The target was molybdenum cofactor guanylyltransferase from Actinomycetes: MTERRFAGIVLAGGSARRLSGVDKPELRVGGISLLGRAVEALAGADPVVVCGPRRPGYDTVVWTREAVPGAGPVAALAAGLEAVGDAELVVLLAADLPGIRRSTVDRLRSTVVDTDGAVLVDATGERQWLVSAWRTAALRGAMPERPENASLRRTLGGLRIAEVPAEPGESDDIDTPEDLEKHR

The starting design was a 68-residue minibinder: RVVMEDDANWRKSPGGRGLRSMRFRDEDDGSRIFLPVPYKRRKGESEEEIKERMRKKAIKLANEYVAE

The predicted pose of the binder on its target:
């Protein structure tokens, strides 16, 4: 009956956050920003932590950033994990996912049964480390003491992982102006 | 502008180096902010001295974070 409590961590900083001089997490697809889509997909999470520069209009989130600028996604995740408290699960999302939905998050969370986490896998078989759900304790145990320049694959790849096949569009991201036009 | 909400999390890491995560609120718009603050114990520093030095550093970093 009682659902497992979960937190969300959205990585919205680093070098990938701008597209053609525009703040990429604030780009709108279908009338809602990419960051807004990630936050909406995390409905029911407490807290929702956003790693990166602060942006107006997200009154319910907790803002954080990695201690060393440019230290990479594992450092950002480590900072976010300090903010999640005692949630049993953490859902980890990028902020460039126009196709992310609440149902995507629900499937990831429900798949974490006898594993440490669940990771979305695209049609080519590639694990989407920034579309994933994890036992909080497993994530914390996997964090290196020195997270600078660590990769998500190396940091998390040794955990027990259930793979979740992506539905169409769930793993699409926005990296170029052409990508943005495809999703308008 | 920023107010530090919780300084109870001050702790040392092995070797006198580490990170402390500090909570802040921006009084202008109510934003909740949670920032890692690097520290290194200095030779001869009491617990009270490192706490005060780190409080000042944390507030400075939070103000820089919220500034445009």
């Amino acid at each position: 009956m009682t659902e497992r409590r979960f937190a969300g961590i959205v990585l919205a900083g680093g070098s990938a956050r701008r597209l053609s001089g525009v703040d990429k997490p604030e780009l709108r697809v279908g009338g809602i920003s990419l960051l807004g889509r990630a936050v909406e997909a995390l409905a029911g999470a407490d807290p929702v932590v956003v790693c990166g520069p602060r942006r107006p209009g997200y009154d319910t989130v907790v803002w954080t950033r990695e201690a060393v600028p440019g230290a990479g996604p594992v450092a950002a995740l480590a900072a976010g994990l300090e903010a999640v408290g005692d949630a049993e699960l953490v859902v980890l999302l990028a902020a460039d996912l126009p196709g992310i939905r609440r149902s995507t998050v629900d499937r990831l969370r429900s798949t974490v049964v006898d594993t440490d986490g669940a990771v979305l896998v695209d049609a080519t078989g590639e694990r989407q480390w920034l579309v994933s759900a994890w036992r909080t304790a497993a994530l914390r145990g996997a964090m290196p003491e020195r997270p600078e320049n660590a990769s998500l694959r190396r940091t998390l790849g040794g955990l027990r992982i259930a793979e979740v096949p992506a539905e169409p569009g769930e793993s699409d991201d926005i990296d170029t102006p052409e990508d943005l036009e495809k999703h308008r | 502008r920023v107010v530090m909400e919780d300084d109870a999390n001050w702790r040392k890491s092995p070797g006198g180096r580490g990170l402390r995560s500090m909570r802040f609120r921006d009084e202008d718009d109510g934003s909740r902010i949670f920032l890692p603050v690097p520290y290194k114990r200095r030779k001869g520093e009491s617990e009270e001295e490192i706490k005060e030095r780190m409080r000042k550093k944390a507030i400075k970093l939070a103000n820089e974070y919220v500034a445009e």

The site centered on the target's strand from Val62 to Thr64, flanked by loops carrying Arg54, Arg65 and Ala67 and by helical residues Ala79, Glu82 and Ala83. The binder's fourth strand paired with the target's strand through backbone hydrogen bonds, while its helix and two aspartates met the target's Arg54.

All structures and binding changes described here were computed, not observed. Each trial applied its swaps to the baseline, the best design up to that point. Residues belong to the binder unless assigned to the target.

## Trial 1: I33V+V66Y

With I33V+V66Y in the binder, predicted affinity fell. Val33, on the fourth strand, rested against the target's Arg54 and Trp63, which isoleucine had only grazed. On the helix, Tyr66 still touched that arginine but lacked the backbone hydrogen bond Val66 had made to it, a loss that may have outweighed the added packing. The starting design remained the baseline.

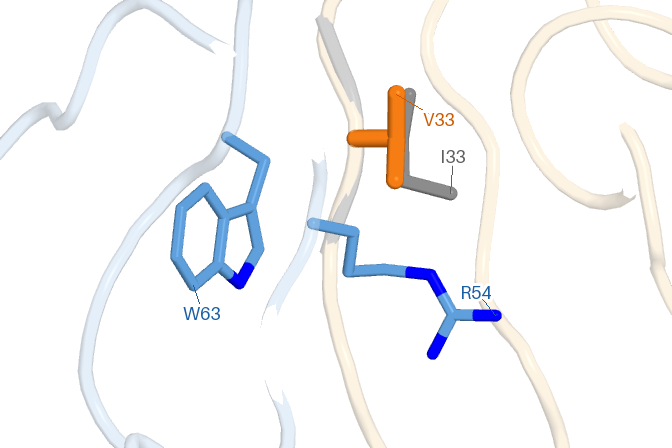
I33V beside the target's Arg54 and Trp63, with the old side chain gray, the new one orange and target residues blue. Here and below, any dashes link polar atoms that lie close in one sampled model; the discussion ignores those that don't recur across predictions.

## Trial 2: Y65W+V66L

The modelled interface for Y65W+V66L was far poorer than the baseline's. Tyr65 had hydrogen-bonded to the backbone of the target's Gly52 and Arg54. Tryptophan, larger and without a hydroxyl, kept some packing but made neither bond. Leu66 also lost its backbone bond to the target's Arg54, so the helix probably held that loop less securely.

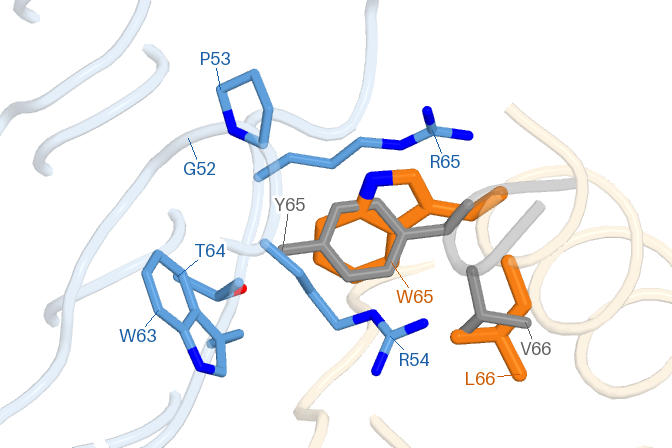
Y65W+V66L with the target's Gly52 to Arg54 and Trp63 to Arg65.

## Trial 3: D7E+N63K

According to the model, D7E+N63K likely enhanced binding greatly, and it became the baseline. Neither loop position 7 nor helix position 63 held a lasting target contact, before or after. Elsewhere, Asn9 gained hydrogen bonds to the target's Glu82, and Arg17 formed a salt bridge with the target's Glu145. The benefit may have been indirect, through a shift in the binder's shape or seating.

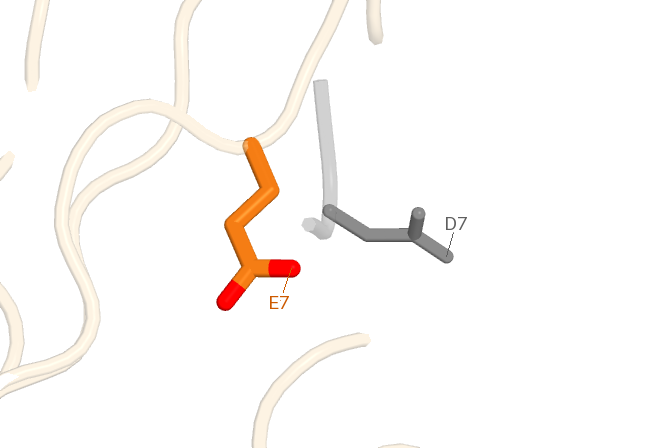
D7E, with no target residue near enough to be drawn.

## Trial 4: N9Y+F34W+V66D

Per the model, N9Y+F34W+V66D probably impaired recognition severely. Tyr9 gave up asparagine's bonds to the target's Glu82, while Trp34 preserved the strand pairing and added packing on the target's Val62. Asp66 formed a salt bridge with the target's Arg54, but Asp29 and Ser31 lost their bonds to it. An arginine has only so many hydrogen-bond donors, and the new acid may simply have displaced existing partners.

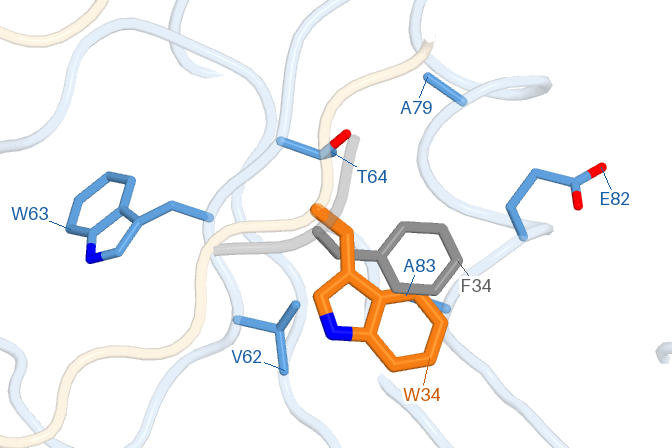
F34W among the target's Val62, Trp63, Thr64, Ala79, Glu82 and Ala83.

## Trial 5: E7D+A62V

Introducing E7D+A62V lowered predicted affinity sharply. Neither position engaged the target directly in either form, yet Asn9 and Leu19 lost contact with the target's Glu82. Undoing D7E may have removed an indirect benefit, but valine's branched side chain, a poorer helix former than alanine, could equally have been responsible.

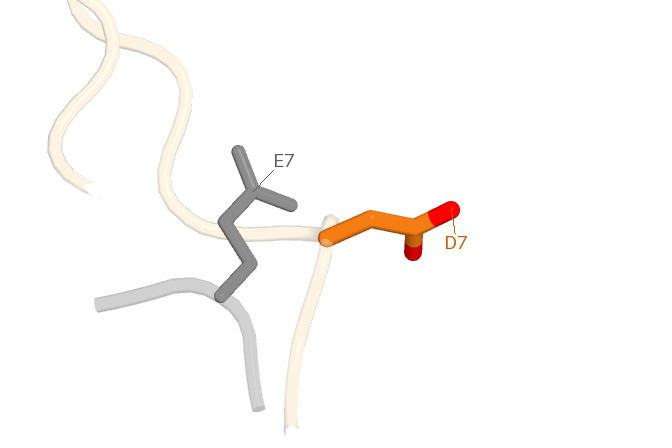
E7D, with no target residue within drawing distance.

## Trial 6: D26Y+P36M+V66W

For D26Y+P36M+V66W, the predicted interface was much worse, and the binder could not be placed reliably. Asp26 had formed a salt bridge with the target's Arg54, Val66 had packed against that arginine, and Pro36 had rested on the target's Ala79 and Glu82. Removing a charge and enlarging all three side chains plausibly disrupted both sides of the site.

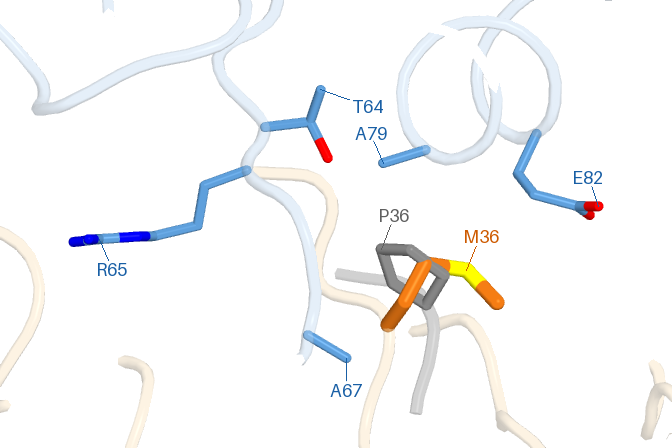
P36M near the target's Thr64, Arg65, Ala67, Ala79 and Glu82.

## Trial 7: D26E+R32E

The model indicated that D26E+R32E likely diminished binding considerably. Glu26 kept the negative charge but lost aspartate's salt bridge to the target's Arg54, suggesting that side-chain length mattered. Glu32 maintained the backbone pairing with the target's Trp63 but dropped arginine's hydrogen bond to the backbone of the target's Thr60.

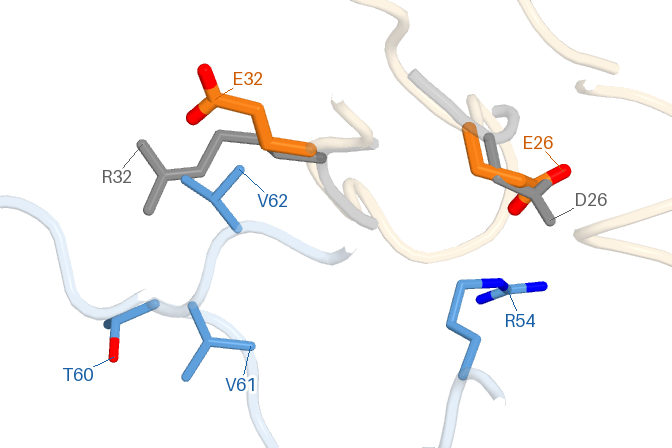
R32E and D26E with the target's Arg54, Thr60, Val61 and Val62.

## Trial 8: L19I+R20Y+M22Q

In the model, L19I+R20Y+M22Q probably enhanced recognition, and all three swaps were carried forward. They lay on the third strand, where Ile19 packed against the target's Glu82 as leucine had, and positions 20 and 22 remained without stable target contacts. Tyr65 gained packing on the target's Thr64, while Asn9 lost its bonds to the target's Glu82. Isoleucine and tyrosine both suit strands and may have steadied the sheet, but the contacts alone did not explain the gain.

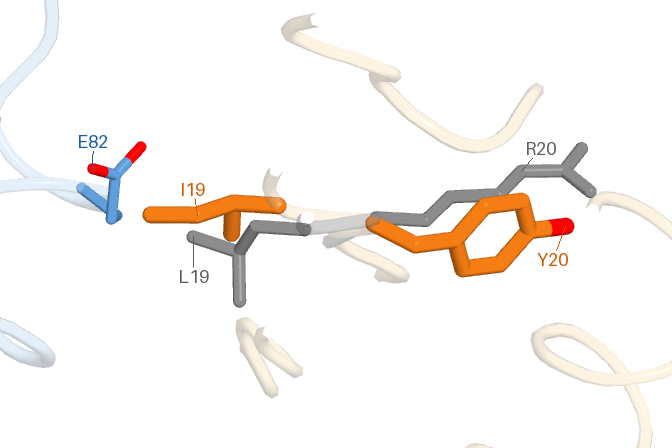
L19I and R20Y with the target's Glu82.

## Trial 9: D29H+L61A+E68R

When D29H+L61A+E68R went into the binder, predicted affinity declined. His29, in a loop, merely packed against the target's Arg54, where aspartate had formed a salt bridge. At the chain's end, Arg68 replaced a salt bridge to the target's Arg65 with a nearby like charge. Position 61 made only glancing contact either way, so the two lost ion pairs were the likelier cause.

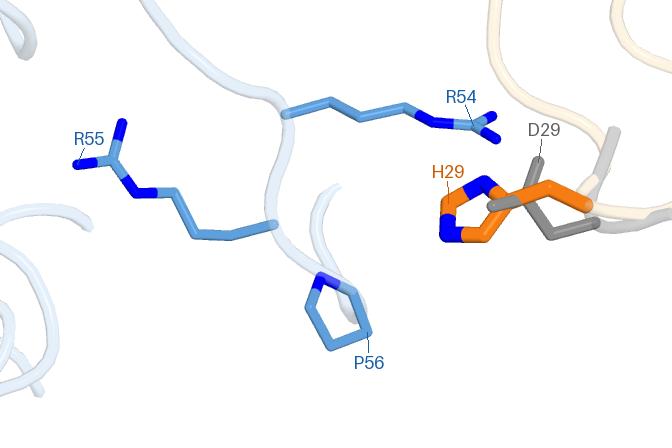
D29H beside the target's Arg54, Arg55 and Pro56.

## Trial 10: F34W+Y65K+E68R

The computed interface for F34W+Y65K+E68R fell far below the baseline's, with no dependable binding arrangement. Phe34 had packed on the target's Glu82 and Ala83, Tyr65 had touched five target residues, and Glu68 had paired with the target's Arg65. Losing the tyrosine ring and bringing two positive charges toward the target's arginines were both plausible liabilities.

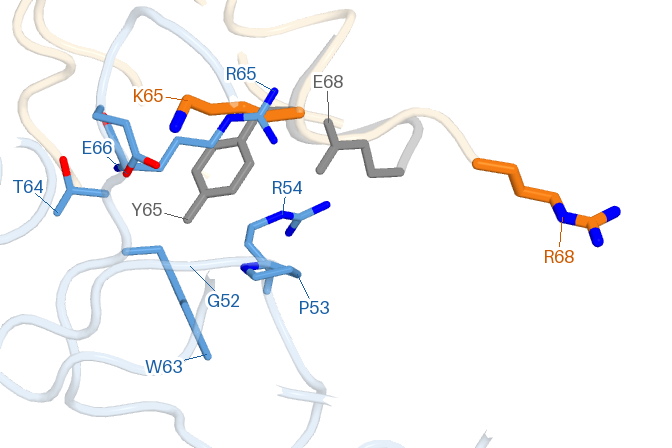
Y65K and E68R, laid onto the earlier design's pose, near the target's Gly52 to Arg54 and Trp63 to Glu66.

## Trial 11: S21I+D29Y+L35M

By the model's account, S21I+D29Y+L35M likely weakened binding substantially. Ile21 packed on the target's Glu82, which serine had only brushed, but Ile19 and Pro36 lost contact there. Met35 lost leucine's marginal contacts. Tyr29 traded a salt bridge for packing on the target's Arg54 and Pro56, and Ser31 lost its hydrogen bond to that arginine. As with histidine, a ring seemed a poor substitute for the acid at position 29.

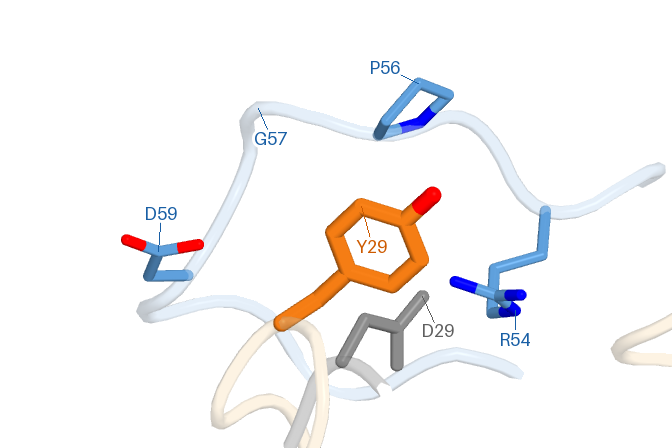
D29Y with the target's Arg54, Pro56, Gly57 and Asp59.

## Trial 12: S21R+S31F+R32Y

Per the model, S21R+S31F+R32Y probably harmed recognition badly. Arg21 gained a salt bridge to the target's Glu82, and Tyr32 preserved the strand pairing. Phe31, however, replaced serine's hydrogen bond to the target's Arg54 with packing on that residue and the target's Trp63. Asp26 and Ile33 also lost their hold on the arginine, suggesting that the ring crowded its partners.

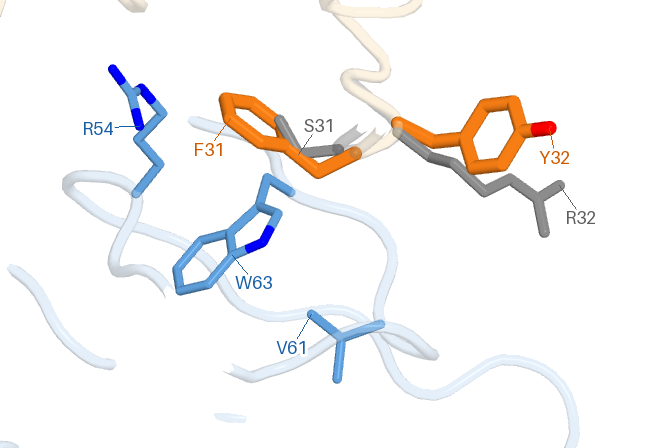
R32Y and S31F beside the target's Arg54, Val61 and Trp63.

## Trial 13: S31T+P36A+E68K

Putting S31T+P36A+E68K into the binder reduced predicted affinity steeply. Thr31 kept the hydrogen bond to the target's Arg54 and added packing on the target's Trp63. Ala36 no longer reached the target's Ala79, and Lys68 exchanged the salt bridge with the target's Arg65 for a positive charge near the target's Arg54. Lost packing and repulsion may both have contributed.

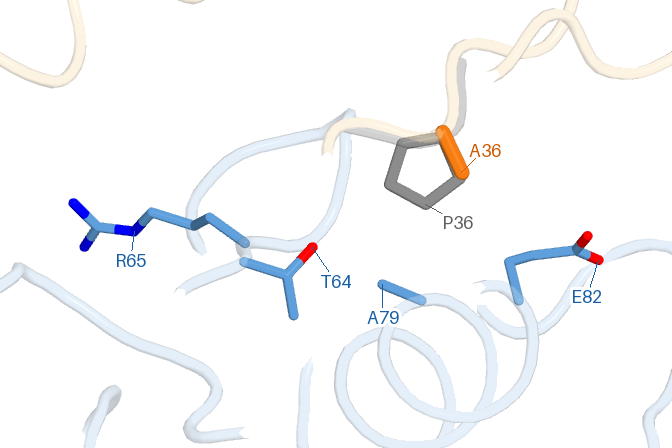
P36A near the target's Thr64, Arg65, Ala79 and Glu82.

## Trial 14: I19F+S31T

The predicted interface for I19F+S31T was worse than the baseline's. Phe19 still packed on the target's Glu82, and Thr31 again kept serine's hydrogen bond while touching the target's Trp63. As in the previous trial, Ile33 lost contact with the target's Arg54, and Tyr65 with the target's Thr64. The repetition hinted that threonine's extra methyl group disturbed its neighbors, although S31T was never tested alone.

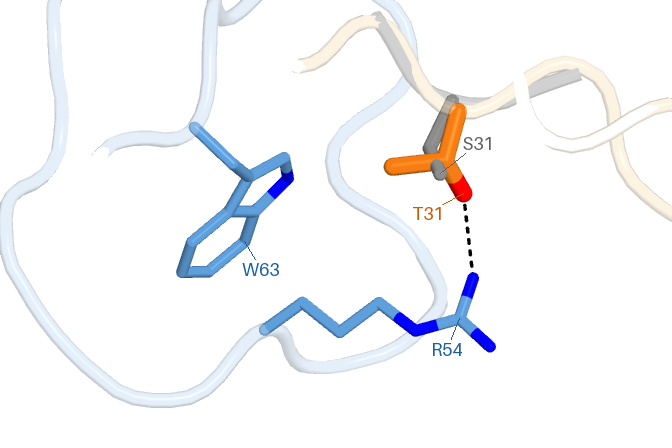
S31T beside the target's Arg54 and Trp63.

## Trial 15: I19K+I33N+P36T

From the model's results, I19K+I33N+P36T likely diminished binding greatly. Lys19 turned a packing contact with the target's Glu82 into a salt bridge. Polar Asn33 only skimmed the target's Arg54, where isoleucine had packed, and Thr36, like alanine before it, missed the target's Ala79. The new ion pair apparently could not repay the lost nonpolar contact.

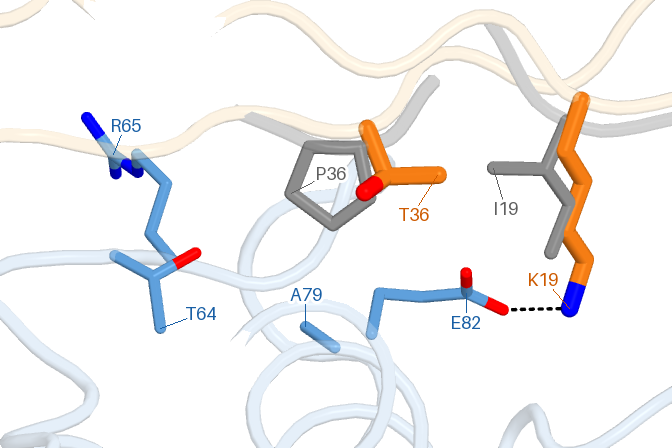
P36T and I19K with the target's Thr64, Arg65, Ala79 and Glu82.

## Trial 16: F34L+K63N

In the model, F34L+K63N probably left recognition about intact, and the baseline was retained. Leu34 reproduced phenylalanine's backbone bonds to the target's Trp63 and Thr64 and its packing on the target's Glu82 and Ala83, so an aromatic ring seemed unnecessary. Position 63 still had no sustained contact. Its reversal hinted that D7E had mattered more in trial 3, though F34L could have masked a cost.

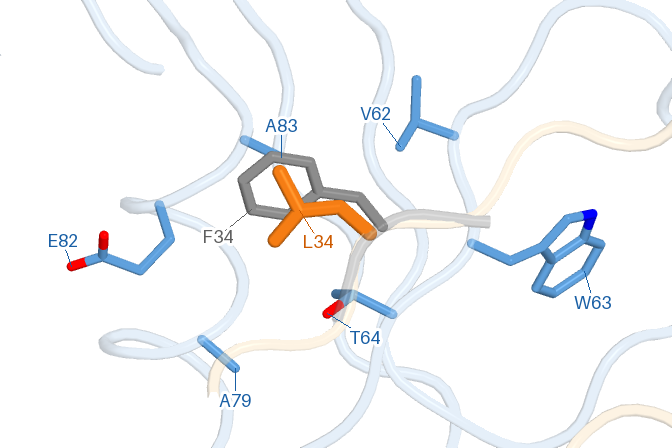
F34L among the target's Val62, Trp63, Thr64, Ala79, Glu82 and Ala83.

## Trial 17: S21D+L61G+E68D

With S21D+L61G+E68D, predicted affinity dropped sharply, and the binder's position became uncertain. Ser21 had lain beside the target's Glu82, where an aspartate could be repelled. Leu61 had scarcely touched the target, but glycine tends to destabilize helices. The shorter Asp68 might also have fallen short of the target's Arg65, which glutamate had reached.

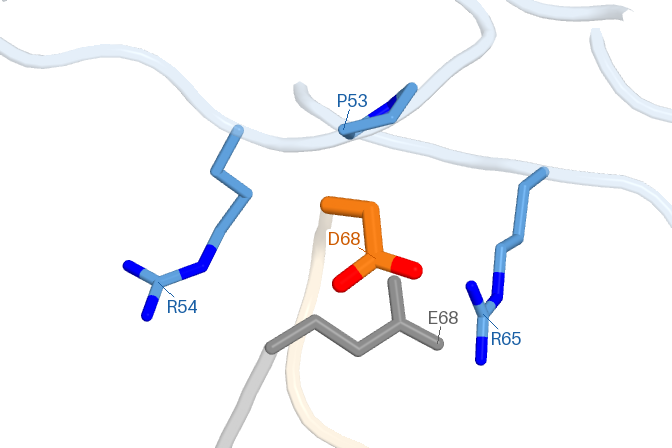
E68D, laid onto the earlier design's pose, near the target's Pro53, Arg54 and Arg65.

## The final design

The best design came from trial 8 and carried D7E+L19I+R20Y+M22Q+N63K. Its interface was confidently modelled, and it was predicted to bind far better than the starting design.

Its sequence was: RVVMEDEANWRKSPGGRGIYSQRFRDEDDGSRIFLPVPYKRRKGESEEEIKERMRKKAIKLAKEYVAE

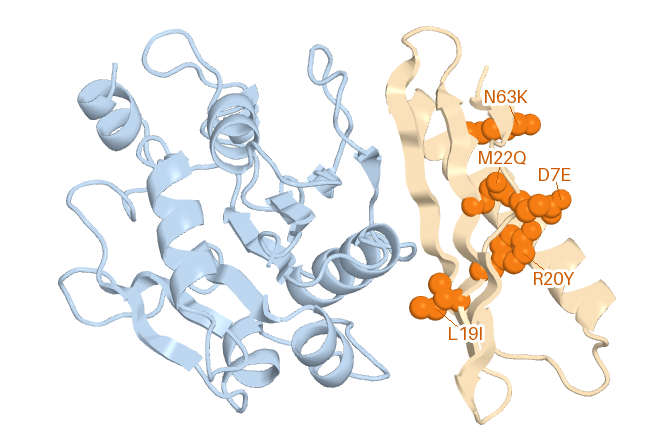
The whole final complex, with the target pale blue, the binder pale orange and side chains that differ from the start as orange spheres.

Because swaps always came in groups, preferences at single positions remained inferences. The predictions favored backbone pairing from binder positions 32 and 34 to the target's Trp63 and Thr64, with phenylalanine or leucine at 34 and proline at 36. Around the target's Arg54, they favored short acids at 26 and 29, serine at 31, isoleucine at 33 and valine at 66. Tyr65 supplied both broad packing and hydrogen bonds, and Glu68 complemented the target's Arg65. The target's Glu82 was met by packing from Ile19, Phe34 and Pro36 and by a salt bridge from Arg11.

The predictions disfavored bulky replacements around the target's Arg54, positive charge at 65 or 68, and new salt bridges gained at the expense of existing contacts. Both improvements left the residues at the center of the interface unchanged and altered mainly positions outside it.